The target is the AMP-activated protein kinase glycogen-binding domain-containing protein from Verrucomicrobiota, possibly a single domain of it.

Target sequence: MKWNRLRRKNMKTKGEKVYTSFELKAPSAEEVMVCGDFTEWESKARRLRRLKSGLWKATLKLPRGDHQYRFKVDGMWLNDPSCSGQIDNGLGGLNSIVTVE

Starting antibody Fv, with heavy and light chains each numbered sequentially: VH: QVQLQQSGPDVVRPGVSVKISCKGSGYTFTSYTMHWVKQSHAKSLEWIGVIWPLIEEPKYNQKFKGKAAITVDKSSSTAYLELARLTSEDSAIYYCASVSQDTADDYWGQGTSVTVSS VL: DIVLTQSPATLSVTPGDSVSLSCRASQTIRNFLHWYQQKSHESPRLLIKYASTLESGIPSRFSGSGSGTDFTLSINSVETEDFGMYFCQQVRSYPYTFGAGTKLELK

A model of the two together, with the target as the first chain:
Amino acid sequence: MKWNRLRRKNMKTKGEKVYTSFELKAPSAEEVMVCGDFTEWESKARRLRRLKSGLWKATLKLPRGDHQYRFKVDGMWLNDPSCSGQIDNGLGGLNSIVTVE
Amino acid sequence: QVQLQQSGPDVVRPGVSVKISCKGSGYTFTSYTMHWVKQSHAKSLEWIGVIWPLIEEPKYNQKFKGKAAITVDKSSSTAYLELARLTSEDSAIYYCASVSQDTADDYWGQGTSVTVSS
Amino acid sequence: DIVLTQSPATLSVTPGDSVSLSCRASQTIRNFLHWYQQKSHESPRLLIKYASTLESGIPSRFSGSGSGTDFTLSINSVETEDFGMYFCQQVRSYPYTFGAGTKLELK
């Protein structure tokens, strides 16, 4: 009984979305995408915008919790250099993790 | 098969710089990360830093900022570690290690001995 | 920096013995721990990645367990080729750090 009520409370908190910034310093890149659980991976991948400094940025509105992602730079996969933590994606690769407050 | 070939040993005087090379073969150089590790006389291992060859961006252990510089040449699949203003504390074996972002496989060079003669 | 404490410092065994090596982290590193073997005059060799995943080509007598702060490398029936140094490494947070190692030697 108590266990089911606790799960329902967590689901409500999980529904809130927060603006989350993704950044990559890649001055030599021609295209940078972010692909994650929140983009259905490559299906709805988000293109980052290149700033004059060579910094690439995008802002997405994400639910609270942990999210797995990678960058795709000129068609090549790249884990986020600013994130030391990685997780096995179950497919023999690793994903970066961002925690949304 | 993945291979990392490092440059040969150096015996140098204090105050100079050395540059160690690490040439990778048998894999897509830009899909791996390249790490540098110091092993001192006490057999202790210290992580110096990493570079992402795809974007040519390094990250350093704060302990080695100002001492170490990590670079790559993508066209030759070669990474470099430069050590500045050498002292006897820099005498060690230096390893490069490549880590696949796809498989998490890890490959090490043979090591490069640097001896700083006082 | 995350400190990894390995114990014992030295472990003297006879071939055929089964052993466990300990690595403790100063804070939680989840499963972001690797185990390496280093024989005399050789480069480190990855044995176990992410606490428990056996690297390709490593004999099945090696296994890893643990999460959080306490980790164990187990060798079931030690062989003469297994003598050498064993290091743990955390890859949870920069800078990556290694333990001081455990020496596995012939009794």
């Amino acid at each position: 009984m108590k266990w089911n009520r606790l799960r329902r409370k967590n689901m409500k908190t999980k529904g809130e979305k927060v603006y989350t910034s993704f950044e990559l310093k890649a001055p030599s890149a021609e295209e940078v995408m972010v692909c994650g659980d929140f983009t259905e991976w490559e299906s709805k991948a988000r293109r980052l915008r290149r700033l004059k400094s060579g910094l690439w940025k995008a802002t997405l509105k994400l639910p609270r919790g942990d999210h797995q992602y990678r960058f795709k730079v000129d068609g090549m996969w790249l884990n986020d250099p600013s994130c030391s933590g990685q997780i096995d994606n179950g497919l023999g690769g690793l994903n970066s993790i961002v925690t949304v407050e | 098969q993945v291979q990392l070939q490092q440059s040969g040993p150096d015996v140098v005087r204090p105050g100079v710089s050395v540059k160690i090379s690490c040439k990778g073969s048998g894999y897509t150089f830009t899909s791996y990360t390249m790490h540098w590790v110091k092993q001192s006389h006490a057999k202790s291992l210290e992580w110096i830093g990493v570079i992402w060859p795809l974007i040519e961006e390094p990250k350093y252990n704060q302990k080695f900022k100002g001492k170490a510089a990590i670079t790559v040449d993508k066209s030759s699949s070669t990474a470099y570690l430069e050590l500045a203003r050498l002292t006897s504390e820099d005498s060690a074996i230096y390893y490069c290690a490549s880590v696949s972002q796809d498989t998490a496989d890890d490959y090490w060079g043979q090591g490069t001995s640097v001896t700083v003669s006082s | 920096d995350i400190v990894l404490t390995q114990s014992p410092a030295t472990l003297s065994v006879t071939p055929g013995d089964s052993v466990s090596l300990s690595c403790r982290a100063s804070q939680t590193i989840r499963n972001f721990l690797h185990w390496y073997q280093q024989k005399s005059h050789e480069s480190p060799r990855l044995l176990i990645k992410y606490a428990s995943t056996l690297e390709s080509g490593i004999p099945s007598r090696f296994s890893g367990s643990g999460s959080g702060t306490d980790f164990t490398l187990s060798i079931n029936s030690v062989e003469t080729e297994d003598f050498g140094m064993y290091f743990c490494q955390q890859v949870r947070s920069y800078p990556y750090t290694f333990g001081a190692g455990t020496k596995l030697e012939l009794k």

All structures and binding outcomes here are computed predictions, untested by experiment.

## Mutant 1

Under heavy Thr30→Tyr + heavy Trp52→Met + light Val91→Asn, predicted affinity falls below that of the starting design, which remains the incumbent. Heavy Tyr30 builds a marginal contact with target Met76 into packing, and light Asn91 gains a backbone hydrogen bond to target Ser84. Heavy Met52 still meets target Leu78 and Pro81, but a flexible chain may cover them less well than a ring.

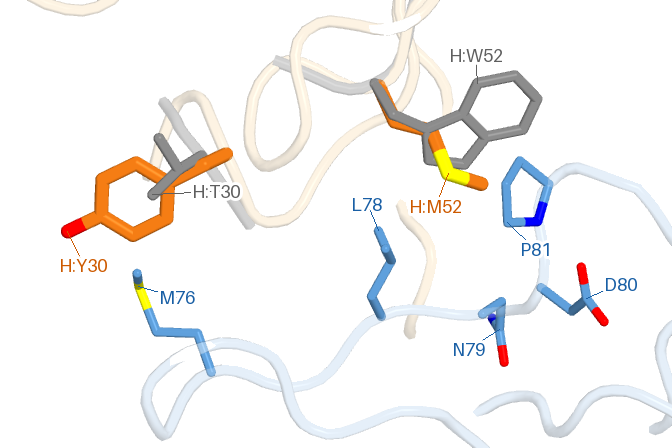
Heavy Trp52→Met + Thr30→Tyr near target Met76, Leu78 and Pro81, with old side chains gray, new ones orange and target residues blue. The close-ups each come from a single predicted structure, whose polar contacts are dashed; the discussion ignores those that don't recur across predictions.

## Mutant 2

With heavy Trp52→Tyr + heavy Ile55→Leu + light Arg92→Tyr, the target is expected to find the antibody a looser partner than the incumbent. Heavy Tyr52 and light Tyr92 keep their predecessors' contacts. In CDR-H2, heavy Leu55 adds target Leu24 and Val73 to Ala26 and Leu78, while heavy Lys59 reaches target Pro81. These broader contacts do not explain the decline.

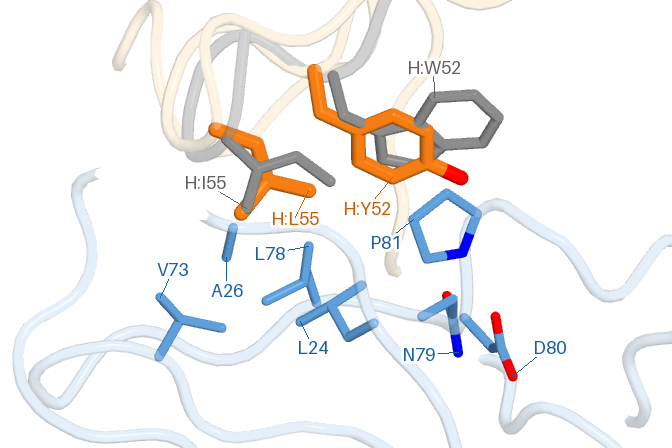
Heavy Ile55→Leu + Trp52→Tyr beside target Leu24, Ala26, Val73, Leu78 and Pro81.

## Mutant 3

The heavy Ser31→Asn + Ile55→Phe + Thr103→Ala variant is predicted to perform far worse than the incumbent, and cannot be placed reliably on the target. Heavy Ser31 and Thr103 contribute little direct contact in the incumbent, whereas heavy Ile55 rests against target Ala26 and Leu78. Crowding by phenylalanine there is a plausible, unproven cause.

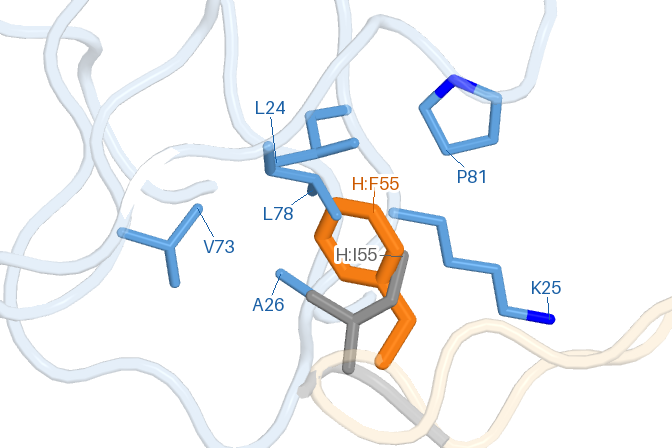
Heavy Ile55→Phe, laid onto the earlier design's pose, near target Ala26, Val73 and Leu78.

## Mutant 4

When heavy Trp52→Phe + heavy Ala104→Gly + light Tyr50→Leu is applied, binding should strengthen according to the prediction, and this mutant becomes the incumbent. Heavy Phe52 keeps target Leu78 and Pro81, and heavy Lys59 joins it against the proline. Heavy Gly104 only grazes target Leu94, as alanine did, while light Leu50 trades packing there for faint contact with target Asp88 and Leu94. A compact, nonpolar ring may suit the leucine and proline, although no substitution is isolated.

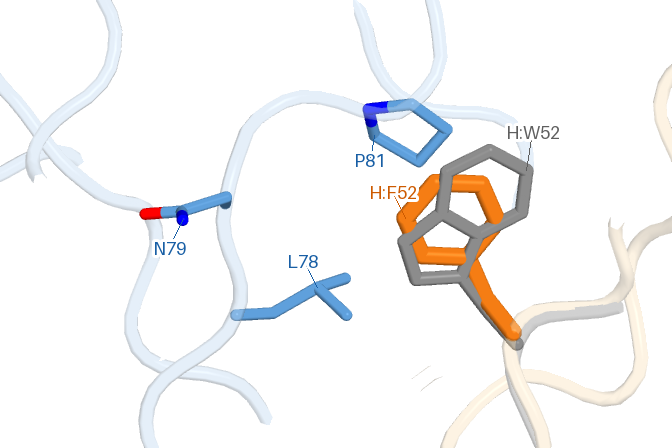
Heavy Trp52→Phe beside target Leu78, Asn79 and Pro81.

## Mutant 5

For heavy Thr30→Leu + light Val91→Thr + light Ser93→Asn, the computed binding is about unchanged, so the incumbent stays. Heavy Leu30 settles against target Met76, light Thr91 remains peripheral, and light Asn93 preserves a backbone hydrogen bond to target Ser84. Light Arg92 gains a main-chain bond with target Gly85, but heavy Ile55 loses target Val73. These changes may offset one another.

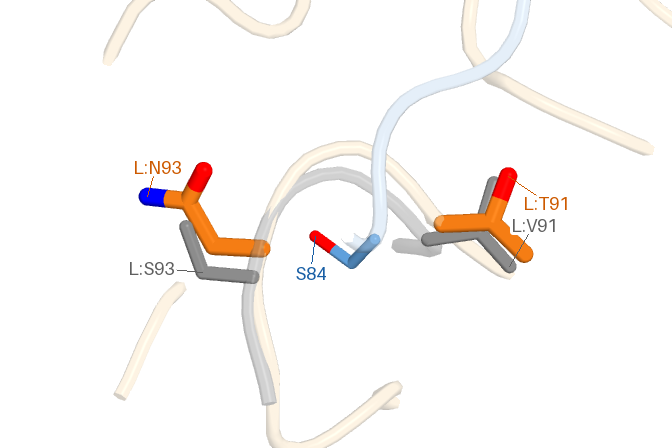
Light Val91→Thr + Ser93→Asn beside target Ser84.

## Mutant 6

Heavy Phe52→Leu + heavy Glu57→Tyr + light Val91→Leu leaves predicted affinity greatly diminished versus the incumbent. No dependable arrangement of the complex emerges, so the new contacts are unknown. The substitutions remove the ring over target Leu78 and Pro81, the acidic side chain beside target Lys25, and a small residue near target Ser84 and Gly85. Any of these could matter.

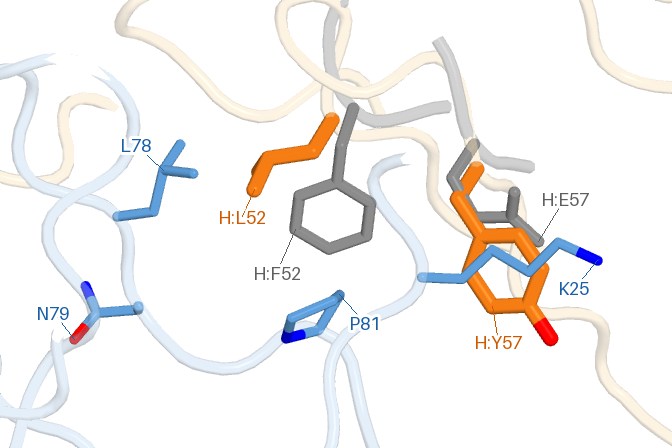
Heavy Phe52→Leu + Glu57→Tyr near target Lys25, Leu78 and Pro81.

## Mutant 7

Under heavy Phe52→Leu + Lys59→Ser + Asp102→Leu, predicted affinity drops far below the incumbent's, and the binding geometry is again unresolved. Both heavy Phe52 and Lys59, which lie against target Pro81, are replaced. In CDR-H3, heavy Asp102 forms a salt bridge with target Arg70 and main-chain bonds with target Gly93 and Leu94. Leucine cannot supply that charge, although the shared Phe52→Leu substitution is also a suspect.

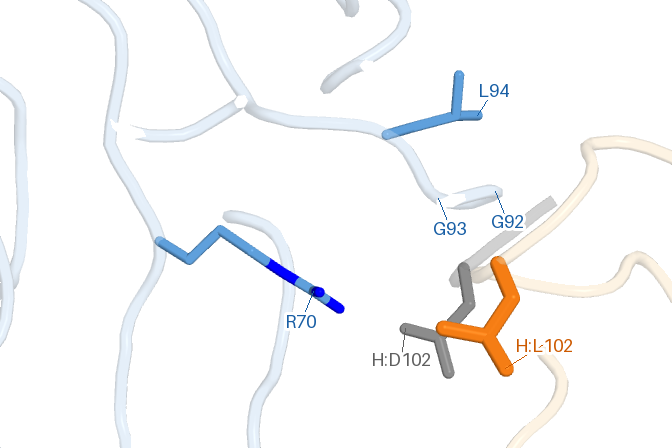
Heavy Asp102→Leu among target Arg70, Gly92, Gly93 and Leu94.

## Mutant 8

If heavy Thr30→Leu + light Ser93→Asn + light Tyr96→Gln is introduced, the antibody is predicted to be a tighter partner, and it becomes the incumbent. In CDR-L3, light Gln96 hydrogen-bonds to target Ser84, where tyrosine only made packing contact. The backbones of light Val91 and Arg92 gain bonds to the target's Ser84–Gly85 stretch, and heavy Leu30 engages target Met76. Light Asn93 loses its bond to target Ser84, and heavy Asp102 its bond to target Gly93.

Mutant 5 shares the first two substitutions without a gain. This points to light Gln96, whose amide may suit the polar loop, though that mutant's light Thr91 clouds the comparison.

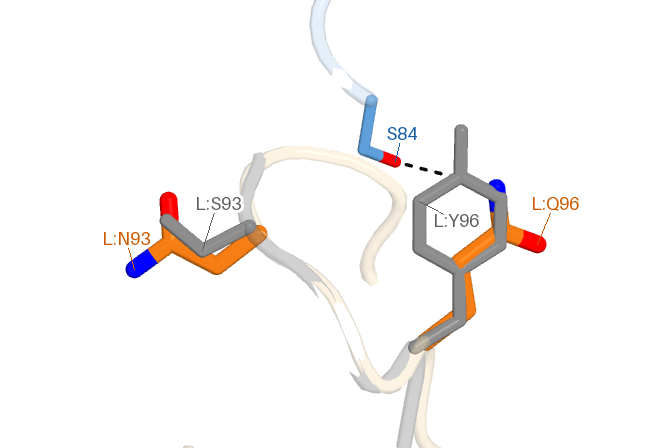
Light Tyr96→Gln + Ser93→Asn beside target Ser84.

## Mutant 9

Against the target, heavy Leu54→Met + Ile55→Glu + Thr103→Ser is predicted to fare far worse than the incumbent, with no trustworthy model of the complex. In the incumbent, heavy Leu54 and Ile55 together cover target Ala26, Met76, Leu78 and Pro81, while heavy Thr103 is peripheral. Placing a carboxylate on this nonpolar patch probably carries a desolvation cost.

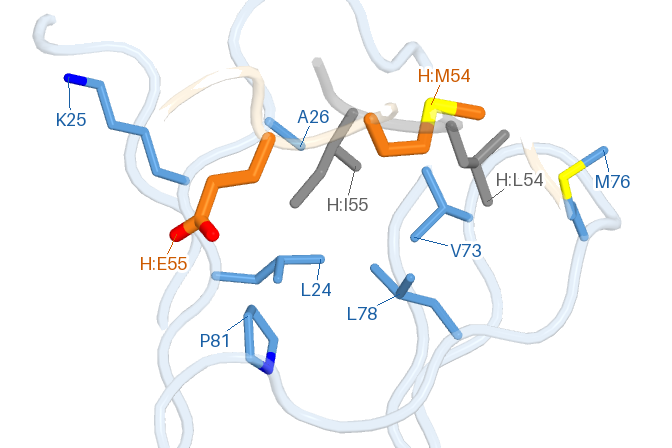
Heavy Ile55→Glu + Leu54→Met near target Ala26, Met76, Leu78 and Pro81.

## Mutant 10

With heavy Gln101→Leu + light Phe32→His + light Tyr94→Ser, binding is expected to weaken sharply relative to the incumbent. Heavy Leu101 keeps its backbone bond to target Arg70 but lacks the amide that bonds to the target Asn79 backbone. Light His32 bonds to the target Gln86 backbone but gives up Gly85. Light Ser94 loses the tyrosine's whole hold on target Pro81 through Ser84. With neighbouring contacts also lost, the damage appears spread over both chains.

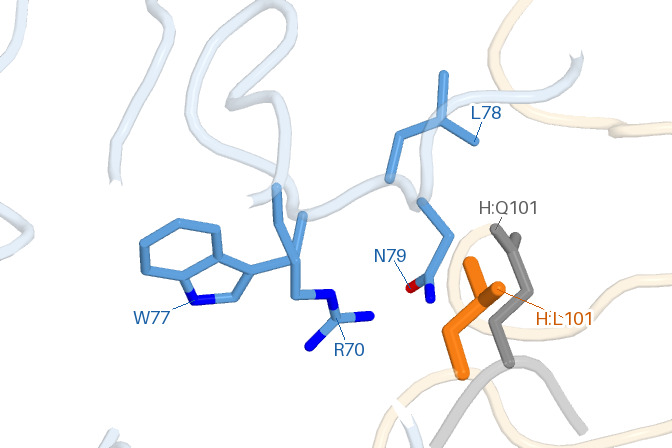
Heavy Gln101→Leu beside target Arg70, Leu78 and Asn79.

## Mutant 11

For heavy Thr28→Asp + heavy Leu54→Asn + light Arg92→Lys, the computed change is a large decrease in binding from the incumbent. Heavy position 28 stays clear of the target, and light Lys92 retains the main-chain bond with target Gly85. Heavy Asn54 keeps target Met76 but loses Leu78, suggesting that a polar amide is a poor replacement for leucine on this hydrophobic surface.

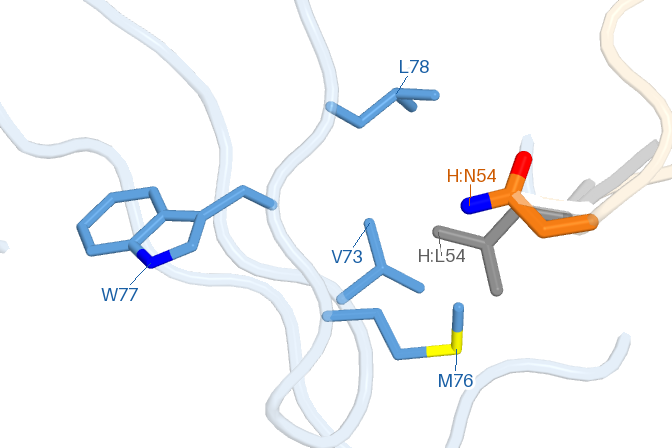
Heavy Leu54→Asn near target Val73, Met76 and Leu78.

## Mutant 12

Predicted affinity is diminished versus the incumbent with heavy Leu54→Trp + light Arg30→Glu + light Leu50→Thr. Heavy Trp54 keeps target Met76 and Leu78 and adds packing and a hydrogen bond at Val73. However, light Glu30 forfeits arginine's salt bridge with target Asp66 and hydrogen bond to Thr99, and light Thr50 loses already faint contacts. The charge reversal in CDR-L1 may outweigh any benefit from tryptophan.

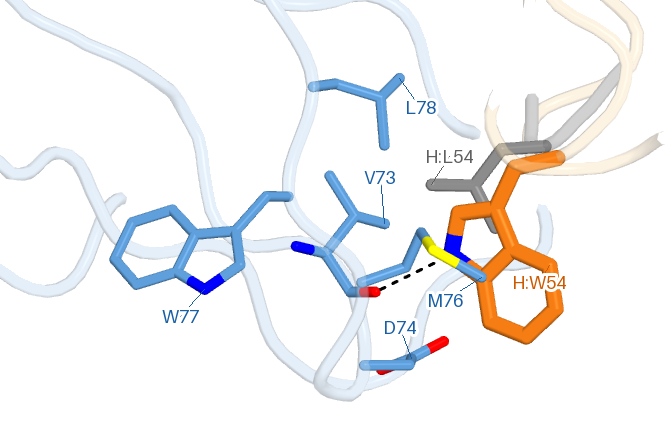
Heavy Leu54→Trp beside target Val73, Met76 and Leu78.

## Mutant 13

Under heavy Ile55→Val + Asp105→His + Asp106→Leu, predicted affinity goes up, and the mutant becomes the incumbent. Heavy Val55 keeps target Leu78 but releases Ala26 and Pro81, and heavy positions 105 and 106 make no lasting target contact before or after. Nearby, heavy Gln101 exchanges its backbone bond to target Asn79 for packing there and a main-chain bond with target Leu94. The heavy Asp102 backbone switches from target Leu94 to Gly93. Removing the aspartates may reshape CDR-H3, but their effect cannot be separated from valine's.

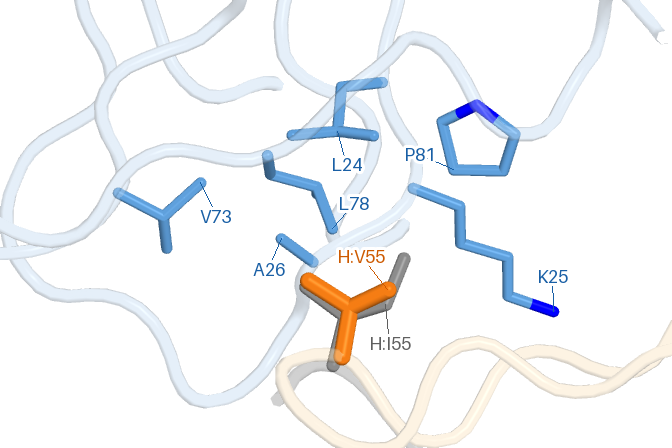
Heavy Ile55→Val near target Ala26, Leu78 and Pro81.

## Mutant 14

If heavy Phe52→Met + heavy Thr103→Lys + light Phe32→Asn is engineered in, the modelled antibody is a much looser partner than the incumbent. Heavy Met52 retains target Leu78 and Pro81, and heavy Lys103 leans on target Gly92. Light Asn32 exchanges packing across target Gly85, Gln86 and Ile87 for a hydrogen bond to the Gln86 backbone. Heavy Val55 and Gln101 also lose contacts. Gains elsewhere apparently fail to compensate for the missing aromatic surfaces.

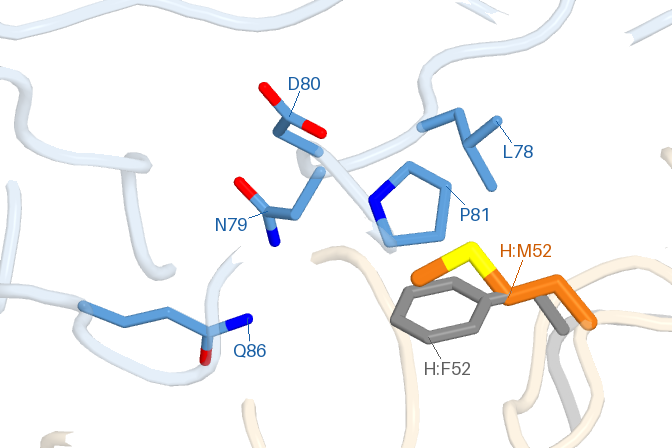
Heavy Phe52→Met beside target Leu78 and Pro81.

## Mutant 15

The heavy Leu54→Phe + Asp102→Trp + Gly104→Pro variant is predicted to perform far below the incumbent, and its placement on the target is uncertain. Tryptophan cannot reproduce the salt bridge to target Arg70, and proline may distort CDR-H3 beside target Gly92 and Leu94. Whether heavy Phe54 could preserve leucine's contacts with target Val73, Met76 and Leu78 is unknown.

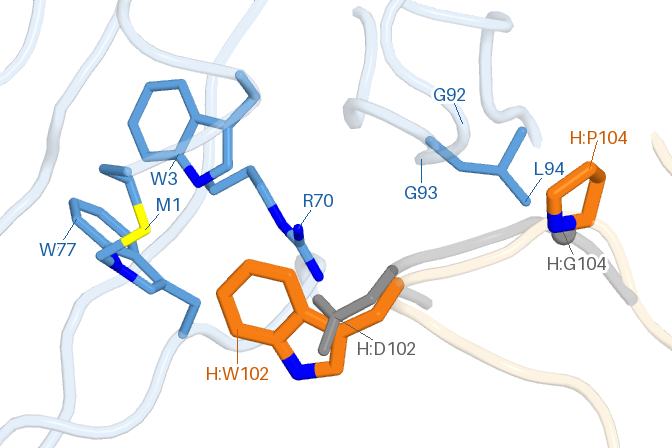
Heavy Asp102→Trp + Gly104→Pro near target Arg70, Gly92, Gly93 and Leu94.

## Mutant 16

When heavy Phe52→His + heavy Asp102→Glu + light Val91→Tyr is applied, predicted binding weakens greatly relative to the incumbent. Heavy His52 loses target Pro81, and heavy Leu54 and Val55 lose target Leu78. Light Tyr91 preserves valine's backbone bonds. Heavy Glu102 keeps the negative charge yet loses both the target Arg70 salt bridge and the Gly93 bond, suggesting that side-chain length matters too.

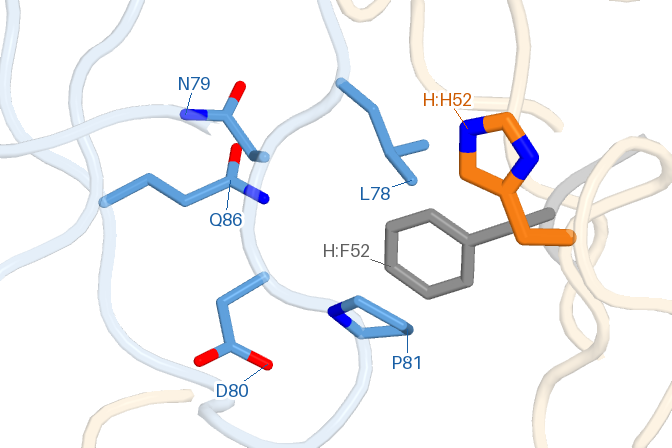
Heavy Phe52→His beside target Leu78 and Pro81.

## What the predictions favor

The best design is mutant 13, whose confidently modelled interface is predicted to be far better than the starting one. It carries heavy Thr30→Leu + Trp52→Phe + Ile55→Val + Ala104→Gly + Asp105→His + Asp106→Leu and light Tyr50→Leu + Ser93→Asn + Tyr96→Gln.

Final sequence: VH: QVQLQQSGPDVVRPGVSVKISCKGSGYTFLSYTMHWVKQSHAKSLEWIGVIFPLVEEPKYNQKFKGKAAITVDKSSSTAYLELARLTSEDSAIYYCASVSQDTGHLYWGQGTSVTVSS VL: DIVLTQSPATLSVTPGDSVSLSCRASQTIRNFLHWYQQKSHESPRLLIKLASTLESGIPSRFSGSGSGTDFTLSINSVETEDFGMYFCQQVRNYPQTFGAGTKLELK

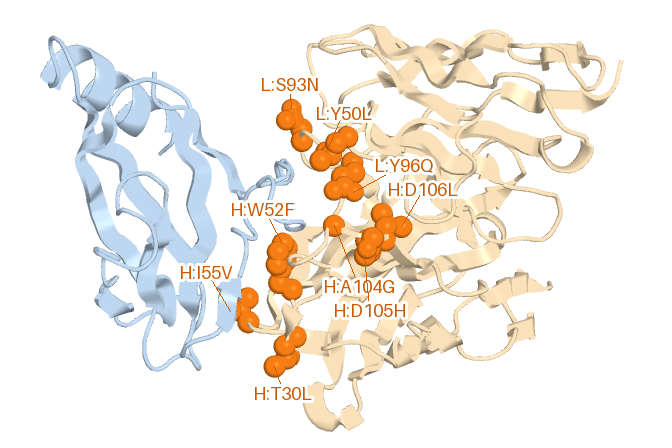
The final complex, with the target pale blue, the binder pale orange and side chains that differ from the start as orange spheres.

Because substitutions come in groups, each positional preference is an inference. On target Val73, Met76, Leu78 and Pro81, the predictions favor moderately sized hydrophobic side chains: heavy Phe52, Leu54 and Val55, with Leu30 at the edge. They also favor keeping heavy Asp102 opposite target Arg70, light Arg30 opposite target Asp66, and the heavy Gln101 amide at the target Asn79 backbone. Along target Pro81 through Ile87, they favor aromatic light Phe32 and Tyr94, a polar light Gln96, and backbone hydrogen bonds from light positions 91 and 92.

The changes to avoid, on these predictions, are polar or charged residues on the hydrophobic patch, loss of those aromatic rings, and disruption of either salt bridge, even by replacing aspartate with glutamate.